Scientist: A phenylalanine sits on a loop between helices in our target, a helicase helix-turn-helix domain-containing protein from Pseudobacteroides cellulosolvens, and an antibody Fv is modelled against it.

The target sequence is: MKTSTIEDHLSTFVASGELKISELIEQPRLDLIVSAFKKHGTAFIQPVKEELRDDVTYGELKLVKAYLMSGRY

The starting Fv is: VH: QVQLVQSGAEVKKPGASVKVSCKASGYTFTDYAMNWVRQAPGQGLEWMGNIIDEEDITNYNEKFKNRVTMTRDTSTSTVYMELSSLRSEDTAVYYCARSQGNNLAYWGQGTLVTVSS VL: DIVMTQSPDSLAVSLGERATINCKSSQSLVDPFNKKNFLTWYQQKPGQPPKLLIYWADTLQSGVPDRFSGSGSGTDFTLTISSLQAEDVAVYYCQNVLSLPQTFGGGTKVEIK

A model of the two together, with the target as the first chain:
């Protein structure tokens, strides 16, 4: 199973509330990522990756985007 | 400093395929998405798709579903767009364009692909 | 797909006069999280690739003259050239950058009257 398939499944569970984002990403890291999404919007993860570069992974950004799109923030 | 240099013009027959290259320089290649946009003669711009991360995730416009493939070679900093089963309406200038944020900030010079019998 | 509709298709304006280009989207382009409008404007001169002018509906790209401005919100957007210059003869495109596919408007050709 590819890493992206696992991340897609986790993103689905985060979006539904079945997994809490706090179980997957520590608060200081979550705050950093959320701040970047606030700046760039939630349309795509690429602008956030461009800002945060090696400090974050695409997998983390997919999870946080799903969390934000769910409205549970 | 950012430069996108595309391969030369191509003439193809209907039913053939074309593969256009876009060589990037002046930035960290893997940090930015690369997009393809085409423009038929005298017509507007049409977003075809992009390739976005280290796993080469692609997003294609449904219009080109099953006919377009976008790939890249990080060792040469080159992105490729291949369009198959060409038709006369595929005659267009094909641009590569690098994202900056949500926007297409840097553009290649364009590659004319002419499809004629 | 979000449909982007520009008007007029072409526009002739005297040098130094105001040019106004409209763009309408079939769905709101507002990001629900940061509330910005995800609408981008490009300029394309003959024989050249498009050039980024304005992003987030109203923010000028670096190096773009301040005679260009953008306004609007939601589904209705406007590009204004306050005092048309000869070098502004071009086709102008709006683009949805909120969702995939990132569709363009049909373009507005600006000419000197």
């Amino acid at each position: 199973m590819k890493t992206s398939t696992i991340e897609d499944h986790l993103s689905t569970f985060v979006a539904s509330g079945e997994l809490k984002i706090s179980e997957l990403i520590e608060q200081p890291r979550l705050d950093l990522i959320v701040s970047a999404f606030k700046k760039h919007g939630t349309a795509f993860i690429q602008p956030v990756k461009e800002e945060l570069r090696d400090d974050v992974t695409y997998g983390e950004l997919k999870l946080v985007k799903a969390y934000l799109m769910s409205g549970r923030y | 400093q950012v430069q996108l240099v595309q391969s030369g013009a191509e003439v193809k027959k209907p039913g053939a395929s074309v593969k256009v290259s876009c060589k990037a320089s002046g930035y960290t290649f893997t940090d930015y998405a690369m997009n393809w946009v085409r423009q038929a003669p005298g017509q507007g711009l049409e977003w075809m798709g992009n390739i976005i991360d280290e796993e080469d995730i692609t997003n294609y416009n449904e219009k080109f579903k099953n006919r377009v493939t976008m790939t890249r070679d990080t060792s040469t900093s080159t992105v490729y767009m291949e369009l198959s089963s060409l038709r006369s309406e595929d005659t267009a200038v094909y641009y590569c364009a690098r994202s900056q944020g949500n926007n297409l900030a840097y553009w290649g010079q364009g590659t004319l692909v002419t499809v004629s019998s | 797909d979000i449909v982007m509709t520009q008007s007029p298709d072409s526009l002739a304006v005297s040098l130094g006069e105001r040019a106004t280009i409209n763009c309408k989207s079939s769905q709101s382009l507002v990001d629900p999280f940061n509330k910005k409008n995800f609408l981008t404007w490009y300029q394309q001169k003959p024989g050249q690739p498009p050039k980024l002018l304005i992003y987030w509906a109203d923010t000028l790209q670096s190096g773009v003259p301040d005679r260009f401005s953008g306004s609007g919100s939601g589904t209705d957007f406007t590009l204004t050239i306050s005092s048309l210059q000869a070098e502004d003869v071009a086709v102008y495109y709006c683009q949805n950058v909120l969702s995939l596919p990132q569709t363009f408007g049909g373009g507005t050709k600006v000419e000197i009257k």

Colleague: That is Phe44, which meets VL Leu100 and VL Gln102. Numbering runs sequentially along each chain, and residues without a VH or VL label are the target's. All structures and binding outcomes here are computed estimates, with nothing measured.

Scientist: What does VL L98M do?

Colleague: Predicted binding is unchanged, so the start remains the running best. Leucine and methionine alike only graze Ala43 and Phe44 from CDR-L3.

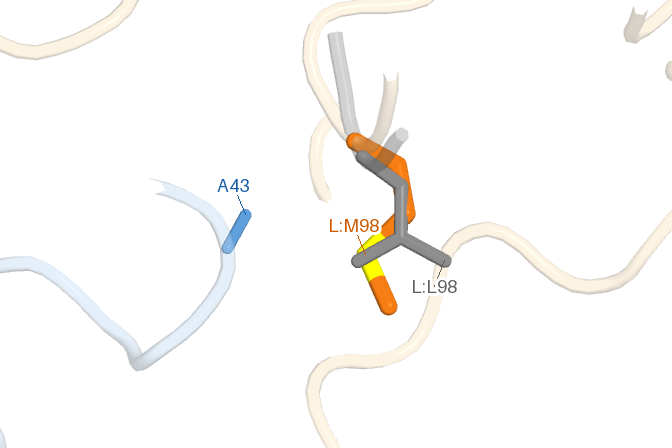
VL L98M beside target Ala43, with the old side chain gray, the new one orange and the target blue. These views use one predicted model apiece and draw its polar contacts as dashes; the discussion ignores those that don't recur across predictions.

Scientist: And VL Q102V, in the same loop?

Colleague: Predicted affinity holds level, and the edit is left out. Valine rests against Phe44 as glutamine does, so the amide seems dispensable. VH Ile52 picks up Tyr58, without evident benefit.

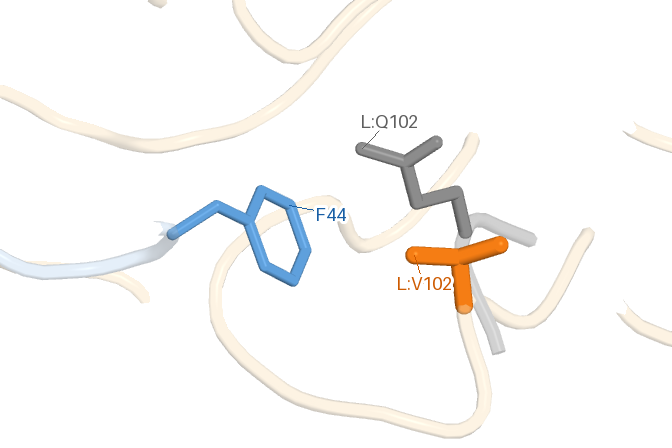
VL Q102V beside target Phe44.

Scientist: What about VL F33V in CDR-L1?

Colleague: Predicted binding is weaker. The phenylalanine lies against Phe37, Lys38, Thr42, Leu68 and Tyr73, while valine reaches only Lys38 and Thr42. It is probably too short for this largely hydrophobic patch.

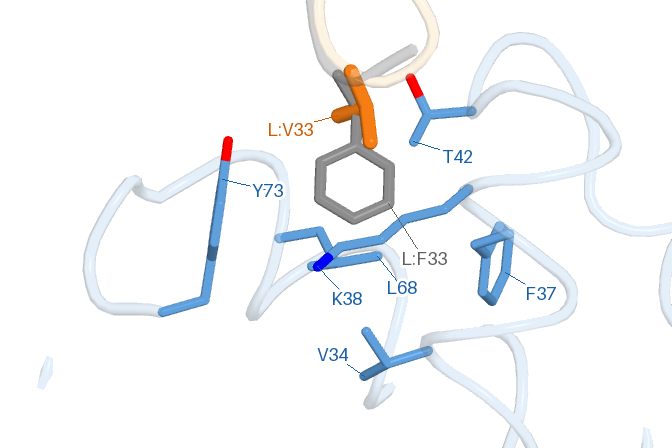
VL F33V with target Phe37, Lys38, Thr42, Leu68 and Tyr73.

Scientist: How does VH Y32F+I52S with VL N34F fare?

Colleague: It is predicted to destabilize the complex greatly, and no reliable binding arrangement emerges. Phenylalanines cannot supply the side-chain hydrogen bonds from VH Tyr32 to Arg53 or from VL Asn34 to the Lys38 backbone. VH Ile52 only brushes Gln46 beforehand, but no edit can be singled out.

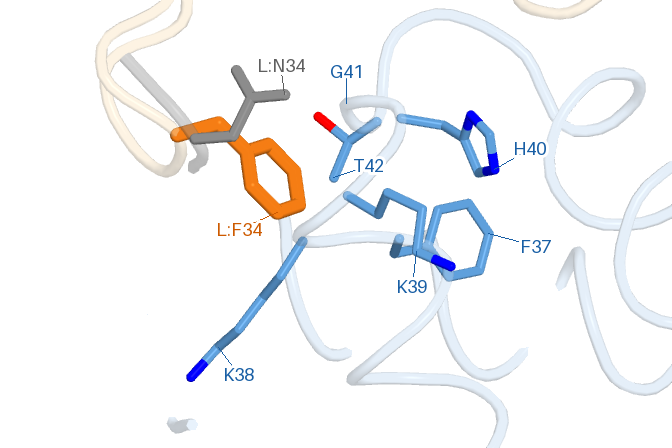
VL N34F beside the target stretch from Phe37 to Thr42.

Scientist: And VH E54F with VL D31M+L98F?

Colleague: Predicted affinity falls sharply, and the model cannot place the Fv with confidence. Methionine gives up the hydrogen bonds from VL Asp31 to the side chain and backbone of Thr42. That is a plausible cause, though the bulky rings replacing marginal contacts could also contribute.

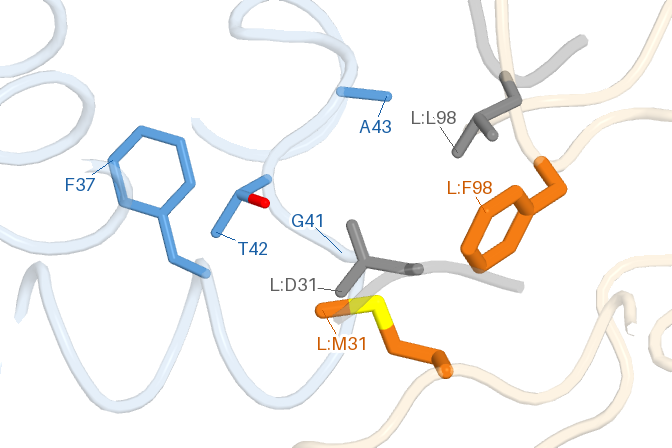
VL D31M+L98F with target Phe37, Gly41, Thr42 and Ala43.

Scientist: What happens with VL F38H?

Colleague: This variant outperforms the start in silico and becomes the running best. Phenylalanine packs against Ala43, whereas histidine lightly touches His40, Gly41 and Ala43. A more polar ring may suit the loop's backbone, but such faint contacts don't explain the gain.

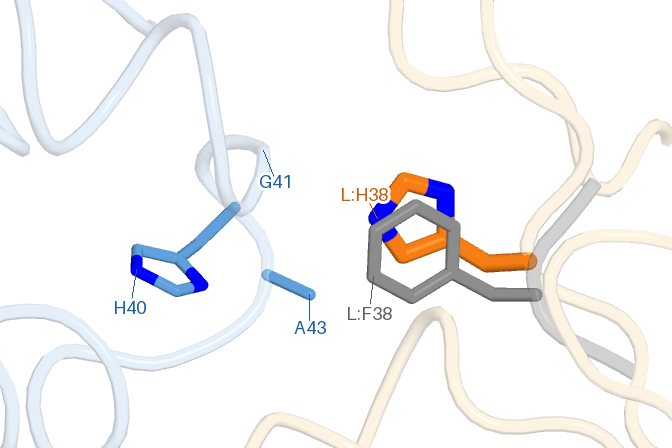
VL F38H with target His40, Gly41 and Ala43.

Scientist: And VL F33Q on that background?

Colleague: Predicted binding is greatly reduced, with no dependable pose. A polar amide is presumably a poor substitute for a ring lying against Phe37, Leu68 and Tyr73.

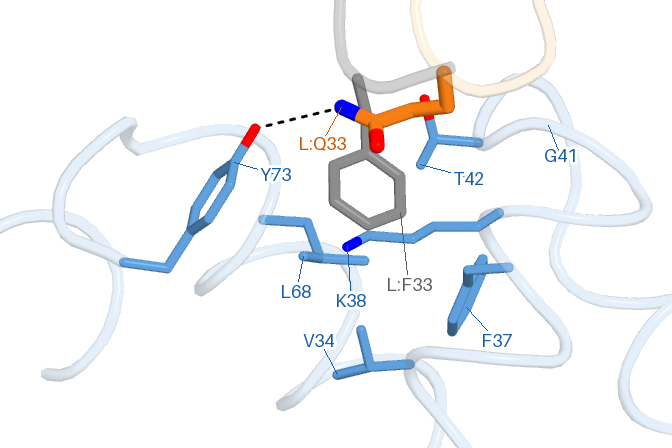
VL F33Q with surrounding target residues, including Phe37, Leu68 and Tyr73.

Scientist: How does VL F33V do alongside VL His38?

Colleague: It underperforms the running best in silico. Valine again keeps only Lys38 and Thr42, and neighbouring VL Asn34 loses its hydrogen bond to the Lys38 backbone. New packing of VH Asn102 on Phe44 apparently cannot compensate.

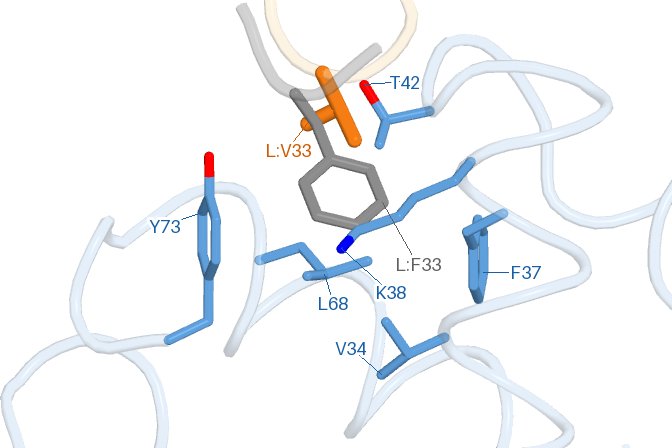
VL F33V with target Val34, Phe37, Lys38, Thr42, Leu68 and Tyr73.

Scientist: What of VH G101M in CDR-H3?

Colleague: Predicted affinity falls. Methionine keeps glycine's backbone hydrogen bond to Glu50 and adds packing on His40 and Pro47. Despite further gains elsewhere, VH Asn102 loses its bond to the His40 backbone, so the extra contacts may come at the expense of the loop's fit.

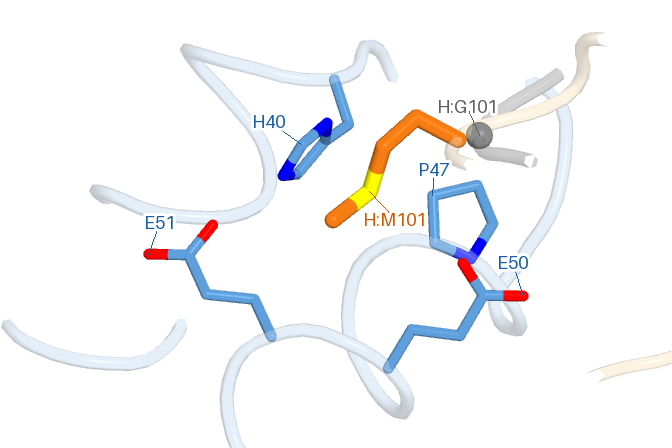
VH G101M with target His40, Pro47, Glu50 and Glu51.

Scientist: And VH G101S?

Colleague: Predicted binding is stronger, making this the running best. Serine keeps the Glu50 bond and adds one to His40, a natural partner for a hydroxyl. VH Asp53 also gains a salt bridge to Arg53, and VH Asp31 a backbone bond to it. These may contribute to the gain. VH Asn102 loses its His40 bond here too, so that loss alone cannot explain methionine's result.

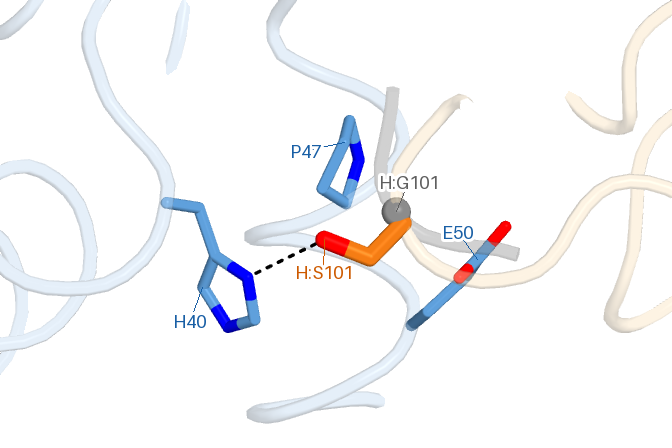
VH G101S with target His40, Pro47 and Glu50.

Scientist: What does VL S99T change?

Colleague: Predicted binding stays about the same, so serine remains. Both residues merely skim Phe44 from CDR-L3.

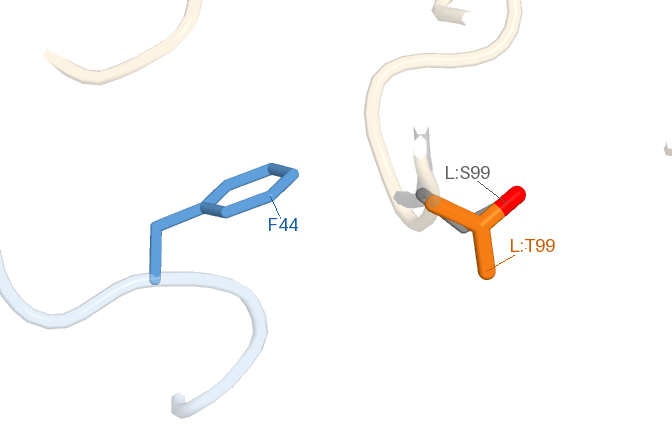
VL S99T beside target Phe44.

Scientist: And VH S101F?

Colleague: It matches the running best in silico, and serine stays. The ring trades the His40 hydrogen bond for packing on His40, Pro47, Glu50 and Glu51, keeping the backbone bond to Glu50. VH Tyr32 gains a bond to Arg53 as VH Asp53 loses its salt bridge. Bulk can evidently fit here, so size doesn't account for methionine either.

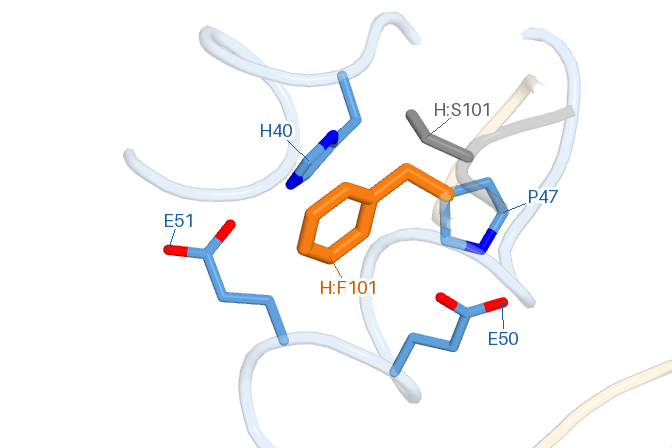
VH S101F with target His40, Pro47, Glu50 and Glu51.

Scientist: What about VH D56I in CDR-H2?

Colleague: Predicted affinity is unchanged, and the edit is dropped. Neither residue has a lasting contact with the target. VH Ile52 gains Gln46 while VH Asp53 lets go of Arg53 and its hydrogen bond to Tyr58, suggesting those bonds are not individually essential.

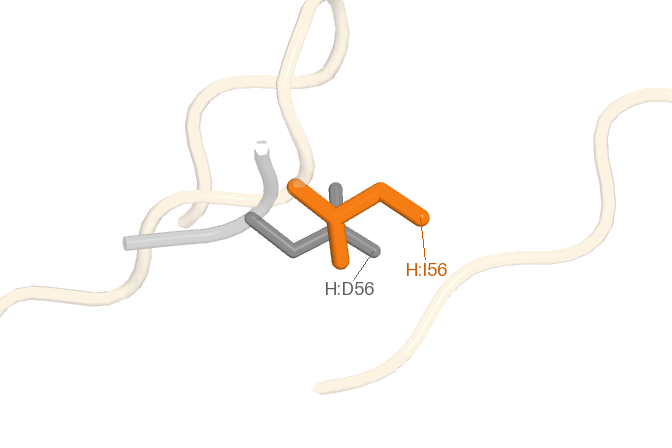
VH D56I, with no target residue near enough to draw.

Scientist: And VH D53G+E54Q+E55T?

Colleague: The set is predicted to destabilize the complex. In the running best, VH Asp53 pairs with Arg53 and VH Glu54 with Lys62, and both engage Tyr58. Glycine and glutamine lose all of this, while VH position 55 stays out of contact. Removing acids that face basic residues is a likely cause, though their shares are unknown.

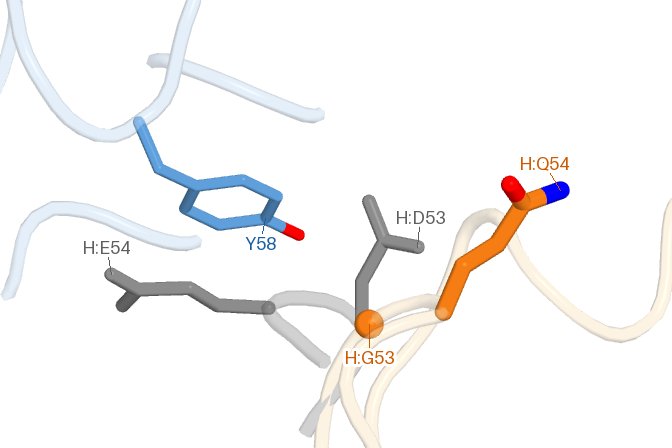
VH D53G+E54Q near target Tyr58, with the old binder laid onto the new pose.

Scientist: How about VH S99T+N103D with VL L98M?

Colleague: Predicted binding is improved, and all these edits enter the running best. Their own contacts hardly change: VH Thr99 grazes Glu50, VH Asp103 makes no stable contact, and VL Met98 skims Ala43 and Phe44. The effect may be indirect, since VH Ala33 takes over from VH Ser101 in making a backbone bond to Glu50, and VH Asn102 leaves Phe44 for the His40 backbone. VL L98M is neutral alone on the starting design, and no single edit can take the credit.

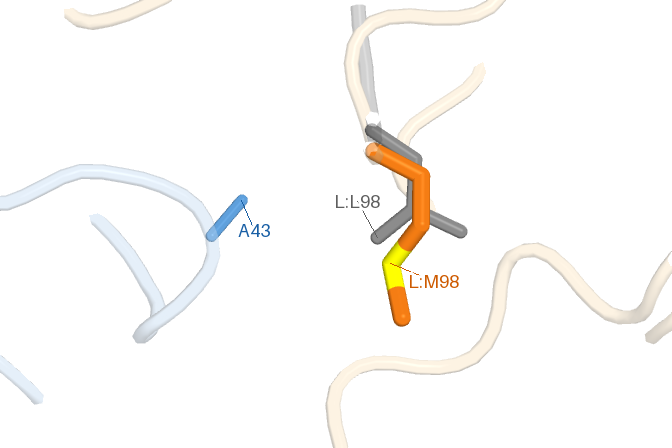
VL L98M beside target Ala43.

Scientist: What follows from VH E54D with VL F33V+H38F?

Colleague: Predicted binding is much weaker. The shorter VH Asp54 still touches Tyr58 but loses the backbone bond to it and the Lys62 salt bridge. VL Val33 gives up Val34, Phe37 and Lys38. VL Phe38 contacts His40 and Gly41 in place of Ala43, and VL Trp56 loses His40. Earlier variants implicate both VL edits, without apportioning this drop.

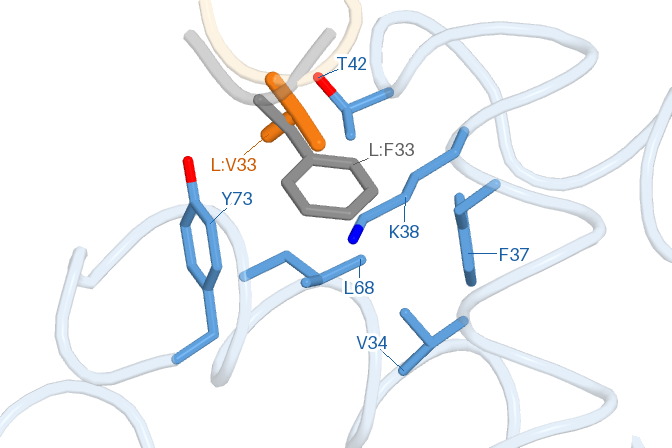
VL F33V with target Val34, Phe37, Lys38, Thr42, Leu68 and Tyr73.

Scientist: And VL D31G?

Colleague: Predicted affinity falls steeply. Glycine loses the packing on Gly41 and Thr42 and the hydrogen bonds to Thr42, and VL His38 comes away from Ala43. As a lone edit, it suggests that the aspartate anchors CDR-L1 to this loop, consistent with the earlier variant carrying methionine there.

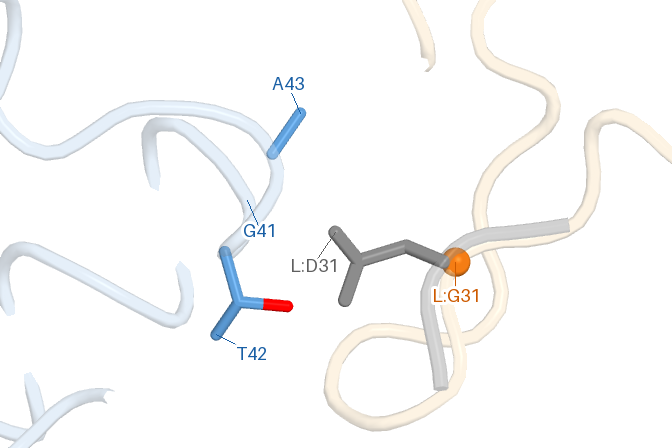
VL D31G with target Gly41, Thr42 and Ala43.

Scientist: What about VH A33G with VL P32F+F33L?

Colleague: It underperforms in silico. VH Gly33 loses alanine's packing on Gln46 and the backbone bond to Glu50. VL Phe32 adds Thr42 and Leu68 to proline's contact with Met69, and VL Leu33 keeps the patch except Val34. Replacing proline and introducing glycine might loosen both loops, but the edits can't be separated.

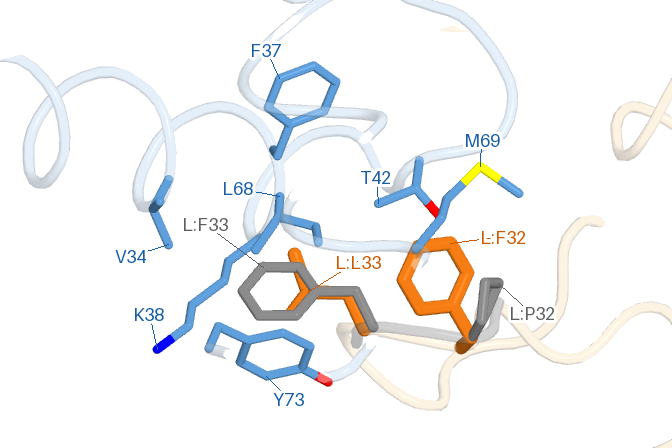
VL P32F+F33L with nearby target residues, including Thr42, Leu68 and Met69.

Scientist: Which design is best overall?

Colleague: The one carrying VH S99T+G101S+N103D and VL F38H+L98M. Its predicted binding is far stronger than the start's, and its interface is confidently modelled.

Its sequence is: VH: QVQLVQSGAEVKKPGASVKVSCKASGYTFTDYAMNWVRQAPGQGLEWMGNIIDEEDITNYNEKFKNRVTMTRDTSTSTVYMELSSLRSEDTAVYYCARTQSNDLAYWGQGTLVTVSS VL: DIVMTQSPDSLAVSLGERATINCKSSQSLVDPFNKKNHLTWYQQKPGQPPKLLIYWADTLQSGVPDRFSGSGSGTDFTLTISSLQAEDVAVYYCQNVMSLPQTFGGGTKVEIK

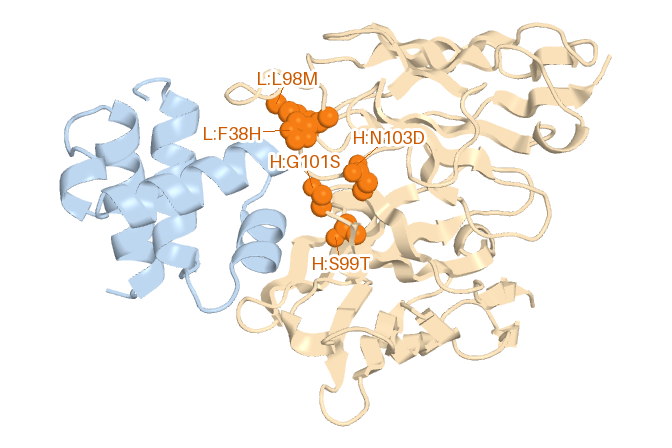
The final complex, with the target pale blue, the binder pale orange and side chains that differ from the start as orange spheres.

Scientist: So what does this target want from a binder?

Colleague: The predictions favor a large hydrophobic ring at VL 33, against Phe37, Leu68 and Tyr73, and aspartate at VL 31 to hydrogen-bond with Thr42. Histidine is preferred over phenylalanine at VL 38. At VH 101, serine bonding to His40 and phenylalanine packing around it do about equally well. On evidence from combined edits only, acids at VH 53 and 54 suit Arg53 and Lys62, and VL Asn34 is worth keeping for the Lys38 backbone. Phe44 lies against VL Leu100 and accepts glutamine or valine at VL 102.

The predictions argue against valine or glutamine at VL 33, glycine at VL 31, methionine at VH 101, and stripping the acidic run from CDR-H2.